The target is a thioredoxin-like fold domain-containing protein from the Terrabacteria group.

Target sequence: MNIKLVQKIKLDGNSCRKSAKVLNELKELNLLDKIDEIIAADERQQSDSKGFDLAKKYNVSSAPFFIVEKEGTTKIYTAYYRFMKDVFNIIVSEEDEISEMMAQNPELDYI

Starting nanobody, numbered sequentially along the chain: EVQLVESGGGLVQPGGSLRLSCAASGFTISDYSLSWVRQAPGKGLEWIGRIATGGDTDYNPSLKSLVTISRDNSKNTLYLQMNSLRAEDTATYYCARTIRISYSTDEPSDILILYWGQGTTVTVSS

Backbone model:
Amino acid sequence: MNIKLVQKIKLDGNSCRKSAKVLNELKELNLLDKIDEIIAADERQQSDSKGFDLAKKYNVSSAPFFIVEKEGTTKIYTAYYRFMKDVFNIIVSEEDEISEMMAQNPELDYI
Amino acid sequence: EVQLVESGGGLVQPGGSLRLSCAASGFTISDYSLSWVRQAPGKGLEWIGRIATGGDTDYNPSLKSLVTISRDNSKNTLYLQMNSLRAEDTATYYCARTIRISYSTDEPSDILILYWGQGTTVTVSS
Repeated sequence: MNIKLVQKIKLDGNSCRKSAKVLNELKELNLLDKIDEIIAADERQQSDSKGFDLAKKYNVSSAPFFIVEKEGTTKIYTAYYRFMKDVFNIIVSEEDEISEMMAQNPELDYI
Repeated sequence: EVQLVESGGGLVQPGGSLRLSCAASGFTISDYSLSWVRQAPGKGLEWIGRIATGGDTDYNPSLKSLVTISRDNSKNTLYLQMNSLRAEDTATYYCARTIRISYSTDEPSDILILYWGQGTTVTVSS
């Protein structure tokens, strides 16, 4: 199983709020080194950014997202709570799950 | 306790071959991405290559033809095979739990090192 995390880097050079939250939670849970590769979707380098190339390849319109490769199968997770449950068998709190779902409203969170 | 213990270093002649070992304890090596890195005297760290959790390997393009990374999950041990050694390969070699950080297709990836061993020294000298 190979796990890639695509994070969005804003024009100011910082991770976007959602990407920073996901990275911090993985660090707090001692799961960060279960991630094989962290890939930048860098707004400062859109034409050359590997993360935007992968978002285009997999038809993903938001970051962060996860690419999980297992036994020749690729699965894309755009919802952090689903990734945590399916891959690590960890239940994210109901409040965090609701907040994540609200943040993915197309009218509120376009790239 | 997480431990990585490298061994197999020593003196080798130019053109020679050497296999380094990394015995891991406190974790299962197939659950983590593992890298070999090296540091020549007076120089910074250089990433050699890694084996991903799924067993796929990738290498520093400048070293790809000279090195092979493998693991034996039953012994919880990582290996580095080095061939055609040159004086510039003199360094301390470390195994490490790492994360690759990638920005663009035109730039080398950065490597974040989370745990590493004390290293084993390889000297290539005639």

All structures and changes in binding described here are computed predictions, not measurements.

## Round 1: Y32K/Y115K

The Y32K/Y115K variant is predicted to bind worse than the starting design, which remains the baseline. Binder Y32, in CDR1, lies against target D33 and K34, while Y115 in CDR3 only grazes target D33. Neither lysine can be placed reliably, so lost aromatic packing is only a possible explanation.

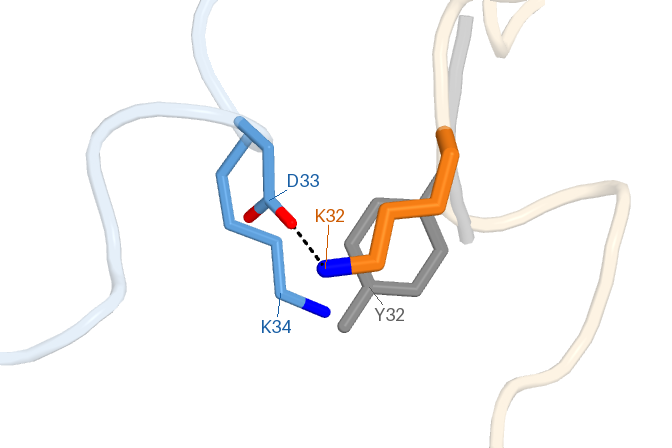
Y32K beside target D33 and K34, with the old side chain in gray, the new one in orange and target residues in blue. Only one of the repeated predictions is pictured each time, with dashes for its possible hydrogen bonds; the text follows the consensus of the predictions, so the two can differ.

## Round 2: T53R/I99V

With T53R/I99V, the nanobody is predicted to bind better, and both mutations enter the baseline. In CDR2, T53 contacts target D36 and the M1 backbone; arginine instead forms a salt bridge with D36 and a hydrogen bond to the target K34 backbone. In CDR3, the shorter V99 still rests on target D33 and I38 but gives up L32. The new charge pair plausibly helps, although this round does not separate the mutations.

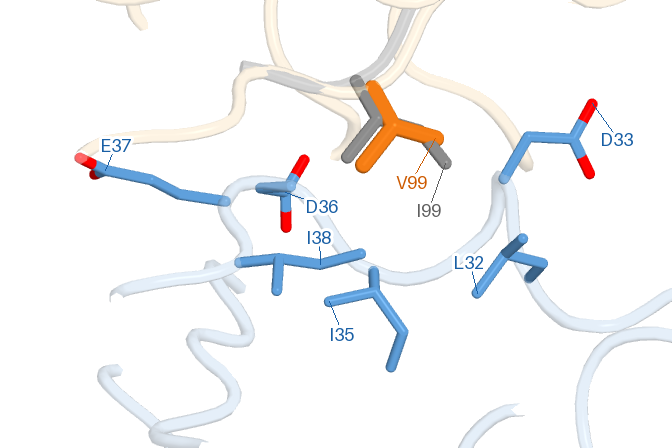
I99V near target L32, D33 and I38.

## Round 3: Y32S/R97K

Y32S/R97K is predicted to bind worse and is set aside. Serine replaces the ring's packing on target D33 and K34 with a hydrogen bond to D33. In CDR3, K97 preserves the salt bridge to target D33 and packs against it, but binder V99 loses contact with that residue. A small polar side chain may be a poor substitute for the broad face of tyrosine.

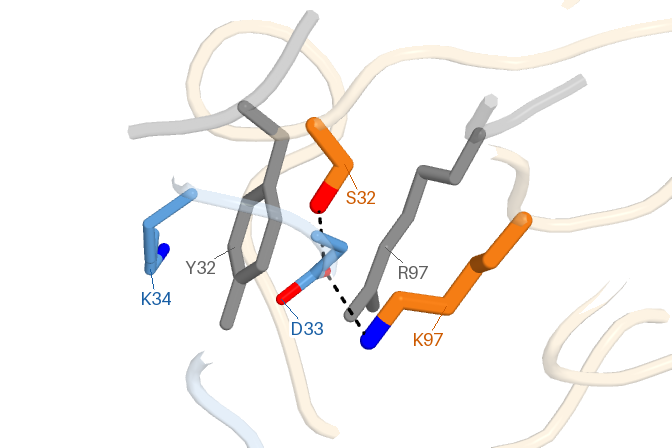
Y32S and R97K with target D33 and K34.

## Round 4: R100K/S104Y

The CDR3 pair R100K/S104Y is predicted to bind far better and becomes the baseline. S104 hardly reaches the target, whereas tyrosine packs against target D42, Q45 and D48 and hydrogen-bonds to D42. K100 keeps arginine's backbone hydrogen bonds with target D36 and I38 and its packing on E37. Binder R53 also gains contacts with target M1 and D36. The ring appears to cover an underused surface, though lysine may share the credit.

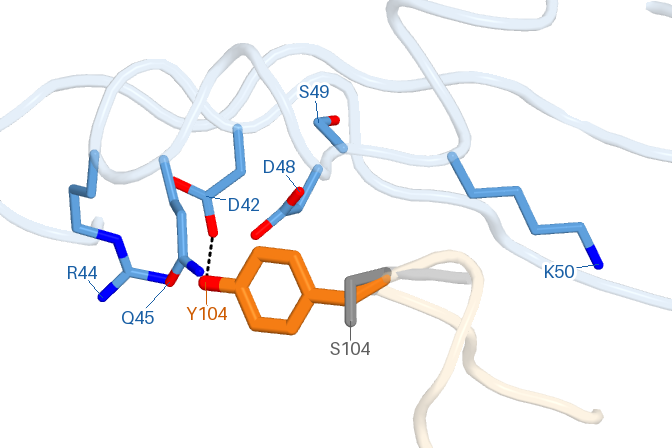
S104Y among target D42, Q45, D48 and their neighbors.

## Round 5: R53E/K100V

Predicted binding is far worse with R53E/K100V, and the baseline stands. Binder R53 hydrogen-bonds to the backbones of target M1 and K34 and packs on M1 and D36. Glutamate scarcely engages these residues, perhaps because D36 repels it. V100 retains packing on target E37 and backbone pairing with I38, but loses the pairing with D36.

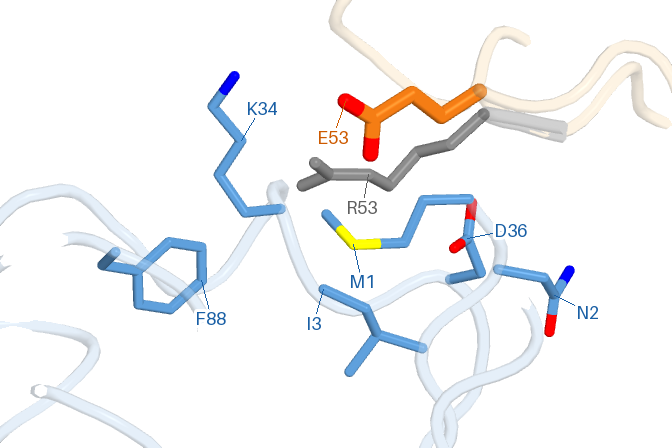
R53E near target M1, K34 and D36.

## Round 6: R53Y/Y103A

R53Y/Y103A is predicted to bind far worse than the baseline and is not kept. Y53 rests on target M1 but makes none of arginine's hydrogen bonds. In CDR3, A103 keeps the backbone hydrogen bond with target K50 while losing the ring's contact with target A40. Both mutations remove interactions, so either could account for the decline.

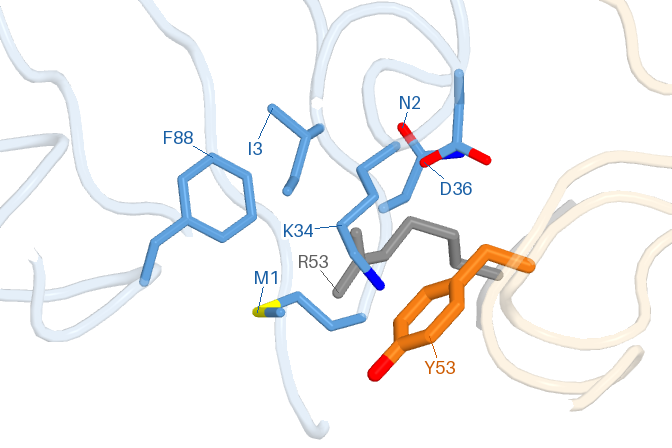
R53Y with target M1, K34, D36 and nearby residues.

## Round 7: Y104F/T105E

Introducing Y104F/T105E makes predicted binding far worse, so neither is retained. Phenylalanine still packs on target Q45 and D48 but, lacking the hydroxyl, loses both the hydrogen bond and the packing with D42. Next along CDR3, T105 pairs with the target D48 backbone and leans on target K50, whereas glutamate merely brushes K50. The missing hydroxyl and the added negative charge near an acidic patch may both be costly.

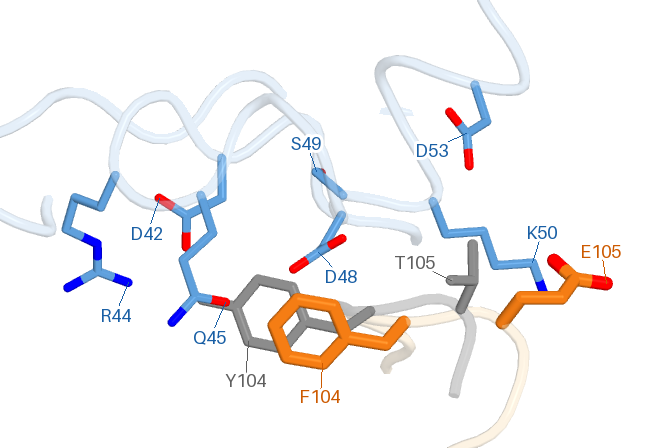
Y104F and T105E beside target D42, Q45, D48 and K50.

## Round 8: Y104H/L112F

The Y104H/L112F variant is predicted to bind far worse and is dropped. Histidine reproduces tyrosine's hydrogen bond to target D42 and its packing on D42, Q45 and D48. In CDR3, L112 only skims target L32, and phenylalanine finds no lasting contact. These local changes do not explain so large a decline, although binder R53 and G54 also lose their hold on target M1 and N2.

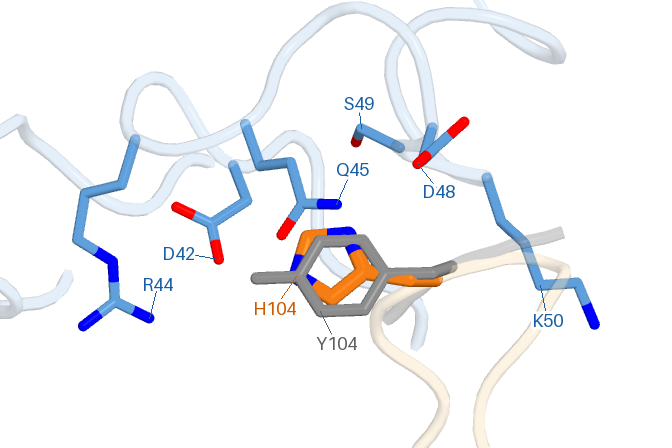
Y104H near target D42, Q45 and D48.

## Round 9: R53T/V99I

R53T/V99I restores two starting residues and is predicted to bind far worse, leaving the baseline in place. Threonine hydrogen-bonds to target D36 and the M1 backbone, but lacks arginine's packing on M1 and its bond to the target K34 backbone. I99 adds packing on target L32 and E37 without rescuing the pair. The direction agrees with round 2, now in a design carrying K100 and Y104.

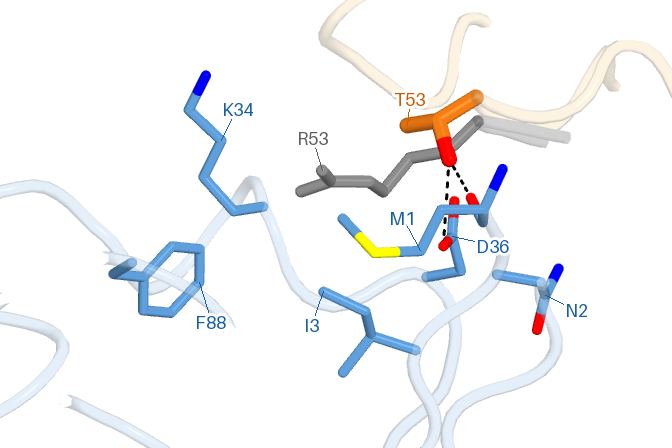
R53T alongside target M1, K34 and D36.

## Round 10: R53T/T105S

With R53T/T105S, the design is predicted to bind far worse, and the baseline is unchanged. T53 makes the same contacts as in round 9. S105 maintains backbone pairing with target D48 but, without threonine's methyl group, no longer packs on target K50. Two large declines sharing R53T suggest that arginine's reach matters, though neither tests it alone.

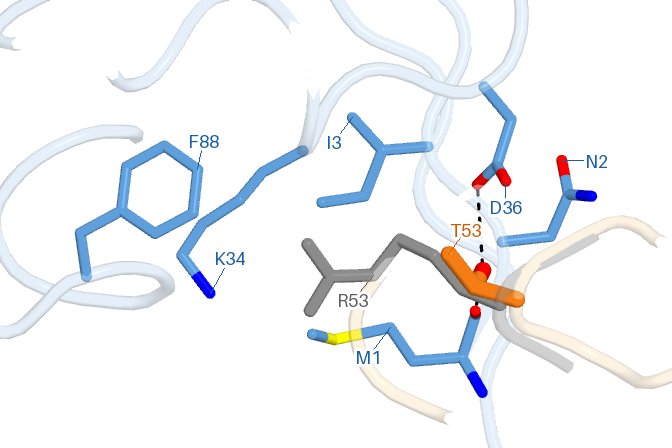
R53T with target M1, N2, I3, K34 and D36.

## Round 11: S33Y/A52H

S33Y/A52H is predicted to bind worse and is not carried forward. Binder S33, in CDR1, already packs on target D36, and tyrosine adds a hydrogen bond to it. In CDR2, A52 lightly touches target N2 and D36, while histidine has no stable partner. Binder R53 gains a salt bridge with D36 but loses its M1 packing and K34 backbone bond, and binder R50 releases the D36 backbone. The larger residues may unsettle their neighbors.

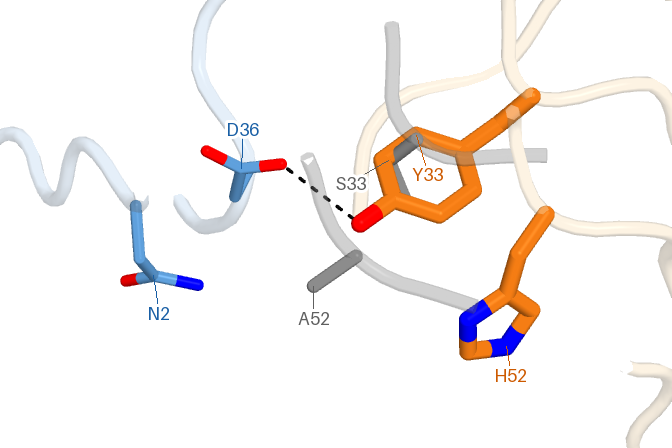
S33Y and A52H near target N2 and D36.

## Round 12: S102Y/Y104K

For S102Y/Y104K, predicted binding is far worse, and the baseline holds. In CDR3, S102 hydrogen-bonds to and packs on target E37, while its backbone pairs with target I38 and A40. Y104 covers target D42, Q45 and D48. The positions of both replacements are uncertain, so crowding at 102 and loss of the ring at 104 are tentative explanations.

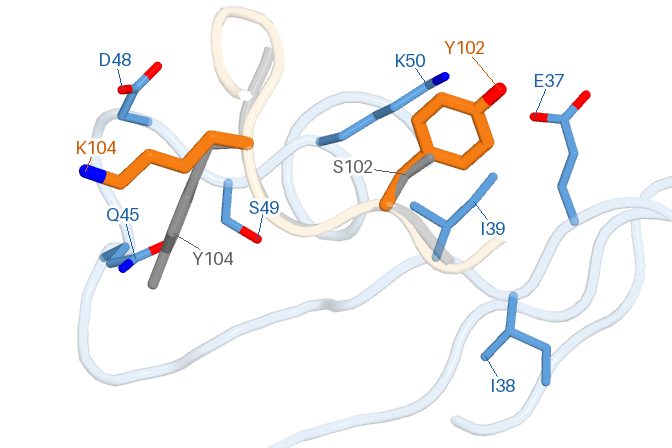
S102Y and Y104K with target E37, I38, Q45 and D48.

## Round 13: Y32N/I101L

Y32N/I101L is predicted to bind far worse and is discarded. Asparagine barely reaches target D33 and K34, where tyrosine packs. In CDR3, leucine sits more closely against target I38 than I101 does. Binder R53 shifts from target M1 toward K34 and D36, and binder R50 loses its bond to the D36 backbone. As in rounds 1 and 3, removal of the Y32 ring may contribute.

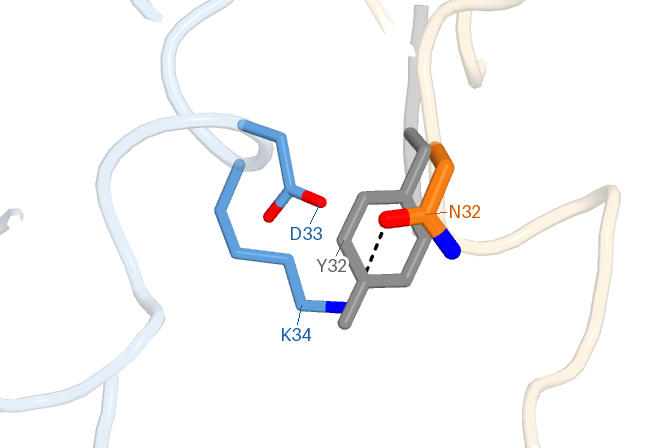
Y32N next to target D33 and K34.

## Round 14: D31W/G54L

The D31W/G54L variant is predicted to bind far worse, so the baseline stays. In CDR1, tryptophan only grazes target K34, as D31 does. In CDR2, leucine forfeits the backbone hydrogen bond from G54 to target N2 for marginal contact with M1. Binder R53 and K100 also lose backbone bonds to target D36, although R53 gains a salt bridge there. Glycine may permit a loop shape that leucine cannot adopt.

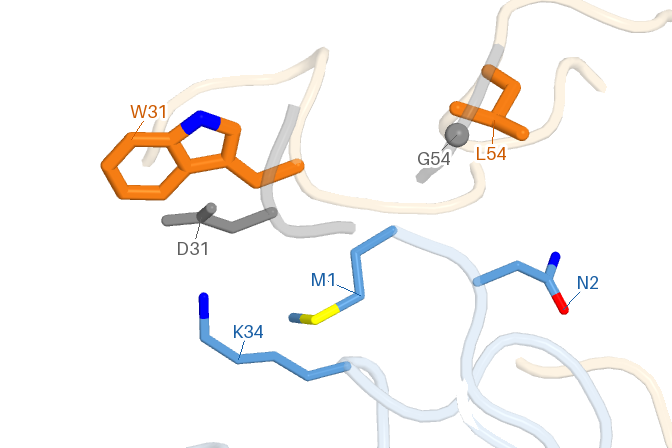
G54L and D31W near target M1, N2 and K34.

## Round 15: D106S/L114V

D106S/L114V is predicted to bind better, and both CDR3 mutations join the baseline. D106 has no persistent target contact, whereas serine hydrogen-bonds to target D48 through both backbone and side chain. Binder T105 gains a hydrogen bond to D48 as well. V114 stays against target D33 but loses L32. Removing a negative charge plausibly lets the loop settle against D48, though the effect of valine is not isolated.

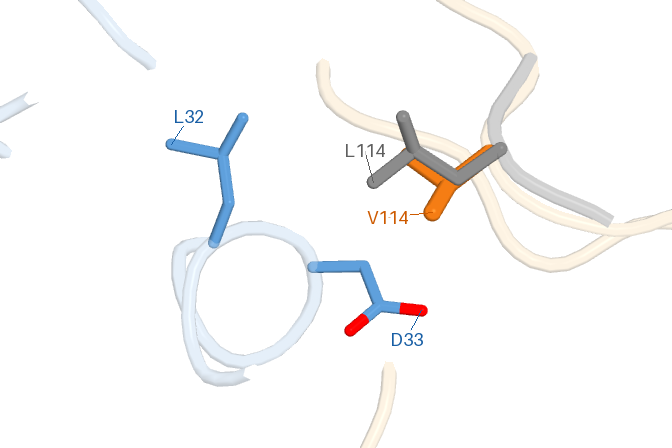
L114V beside target L32 and D33.

## Round 16: Y32R/V99I

Against the updated baseline, Y32R/V99I is predicted to bind worse and is not adopted. R32 keeps the packing on target D33 and K34 and adds a salt bridge with D33, but brings its positive charge close to K34. I99 adds contact with target L32, while binder S33 and R53 lose packing on target D36 and I3, respectively. Repulsion from K34 may offset the new salt bridge.

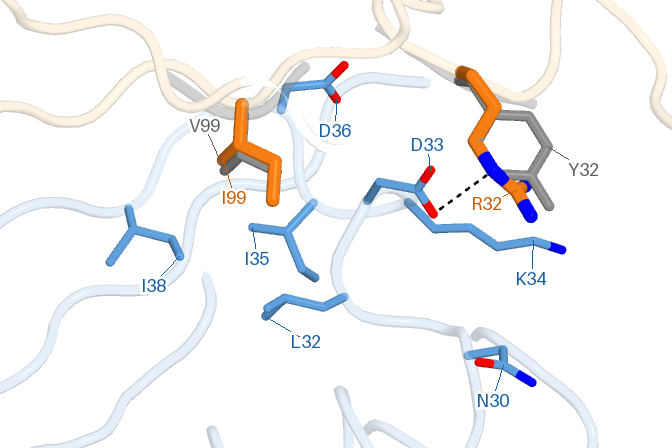
V99I and Y32R with target L32, D33, K34 and I38.

## Round 17: Y32R/Y103F

Y32R/Y103F gives worse predicted binding, and the baseline is retained. R32 again pairs with target D33 while lying near K34, and here also hydrogen-bonds to the target N30 backbone. Binder D31 loses the salt bridge it makes with K34 in the baseline. F103 preserves tyrosine's contacts with target A40 and K50, which makes Y32R, shared with round 16, the likelier cause.

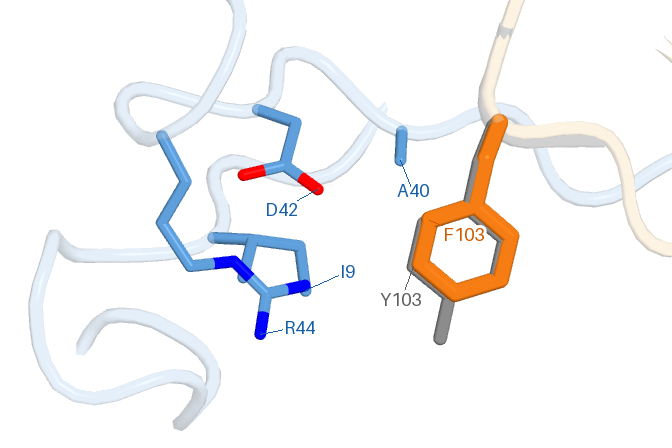
Y103F among target I9, A40, D42 and R44.

## Round 18: D56T/V99I

D56T/V99I is predicted to bind about as well as the baseline, which is kept. In CDR2, threonine gives up the hydrogen bond from D56 to target N2. I99 adds packing on target L32 to that on D33 and I38, and binder S33 loses contact with target D36. Either the effects are small or they cancel, and the result hints that R53T drives the decline in round 9.

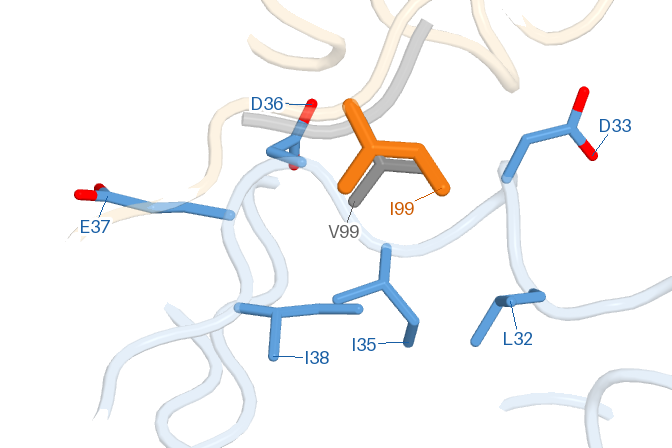
V99I near target L32, D33 and I38.

## Round 19: K100R/T105S

With K100R/T105S, the nanobody is predicted to bind worse, and neither mutation is kept. R100 retains lysine's contacts and adds a salt bridge with target E37. S105 keeps backbone pairing with target D48 but loses the side-chain hydrogen bond to it and the packing on target K50. The salt bridge between binder D31 and target K34 also disappears. These losses may outweigh the new charge pair.

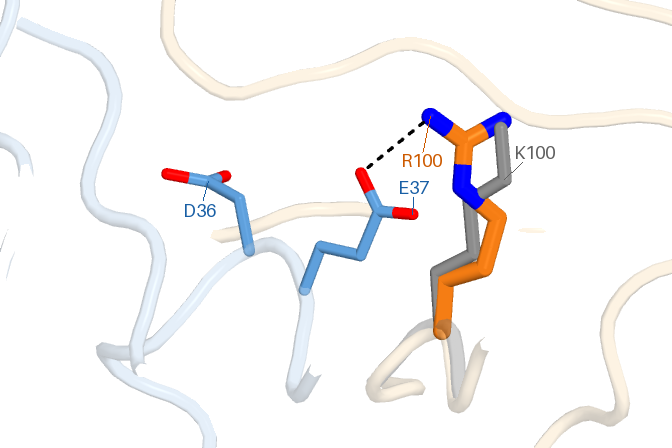
K100R beside target D36 and E37.

## The final design and what the target favors

The best design is the round 15 variant, which carries T53R/I99V/R100K/S104Y/D106S/L114V. It is predicted to bind far better than the start, and its interface is modelled with confidence.

Final sequence: EVQLVESGGGLVQPGGSLRLSCAASGFTISDYSLSWVRQAPGKGLEWIGRIARGGDTDYNPSLKSLVTISRDNSKNTLYLQMNSLRAEDTATYYCARTVKISYYTSEPSDILIVYWGQGTTVTVSS

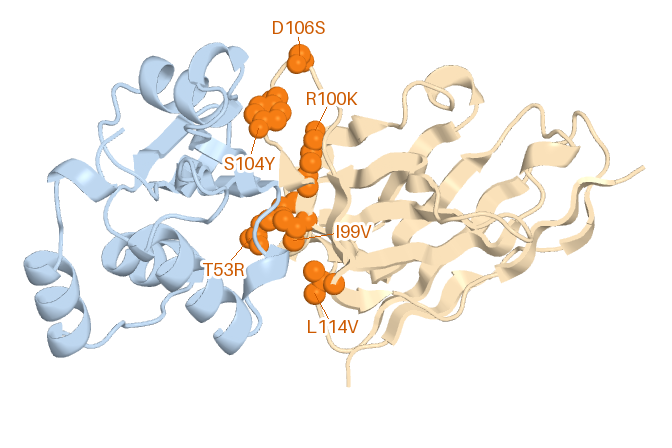
The final complex, with the target in pale blue, the binder in pale orange and side chains that differ from the start as orange spheres.

The predictions favor a CDR3 whose backbone pairs with target D36, I38 and A40, here through binder K100 and S102, followed by an aromatic ring at 103 against A40. The acidic patch at target D42 and D48 appears to suit neutral hydrogen-bonding side chains: tyrosine at binder 104, threonine at 105 and serine at 106.

Around target D33 and K34, the favored binder has tyrosine at 32, salt bridges from R97 and D31, and aliphatic packing from 99 and 114. Near target M1, N2 and D36, it has a long, positive arginine at 53 followed by glycine.

The predictions argue against replacing binder Y32, R53 or Y104, placing acidic residues near target D36 or D48, and adding bulk at binder 33, 52, 54 or 102. Because the mutations come in pairs, each of these preferences is an inference. An extra salt bridge or hydrogen bond does not ensure better predicted binding when neighboring contacts are lost.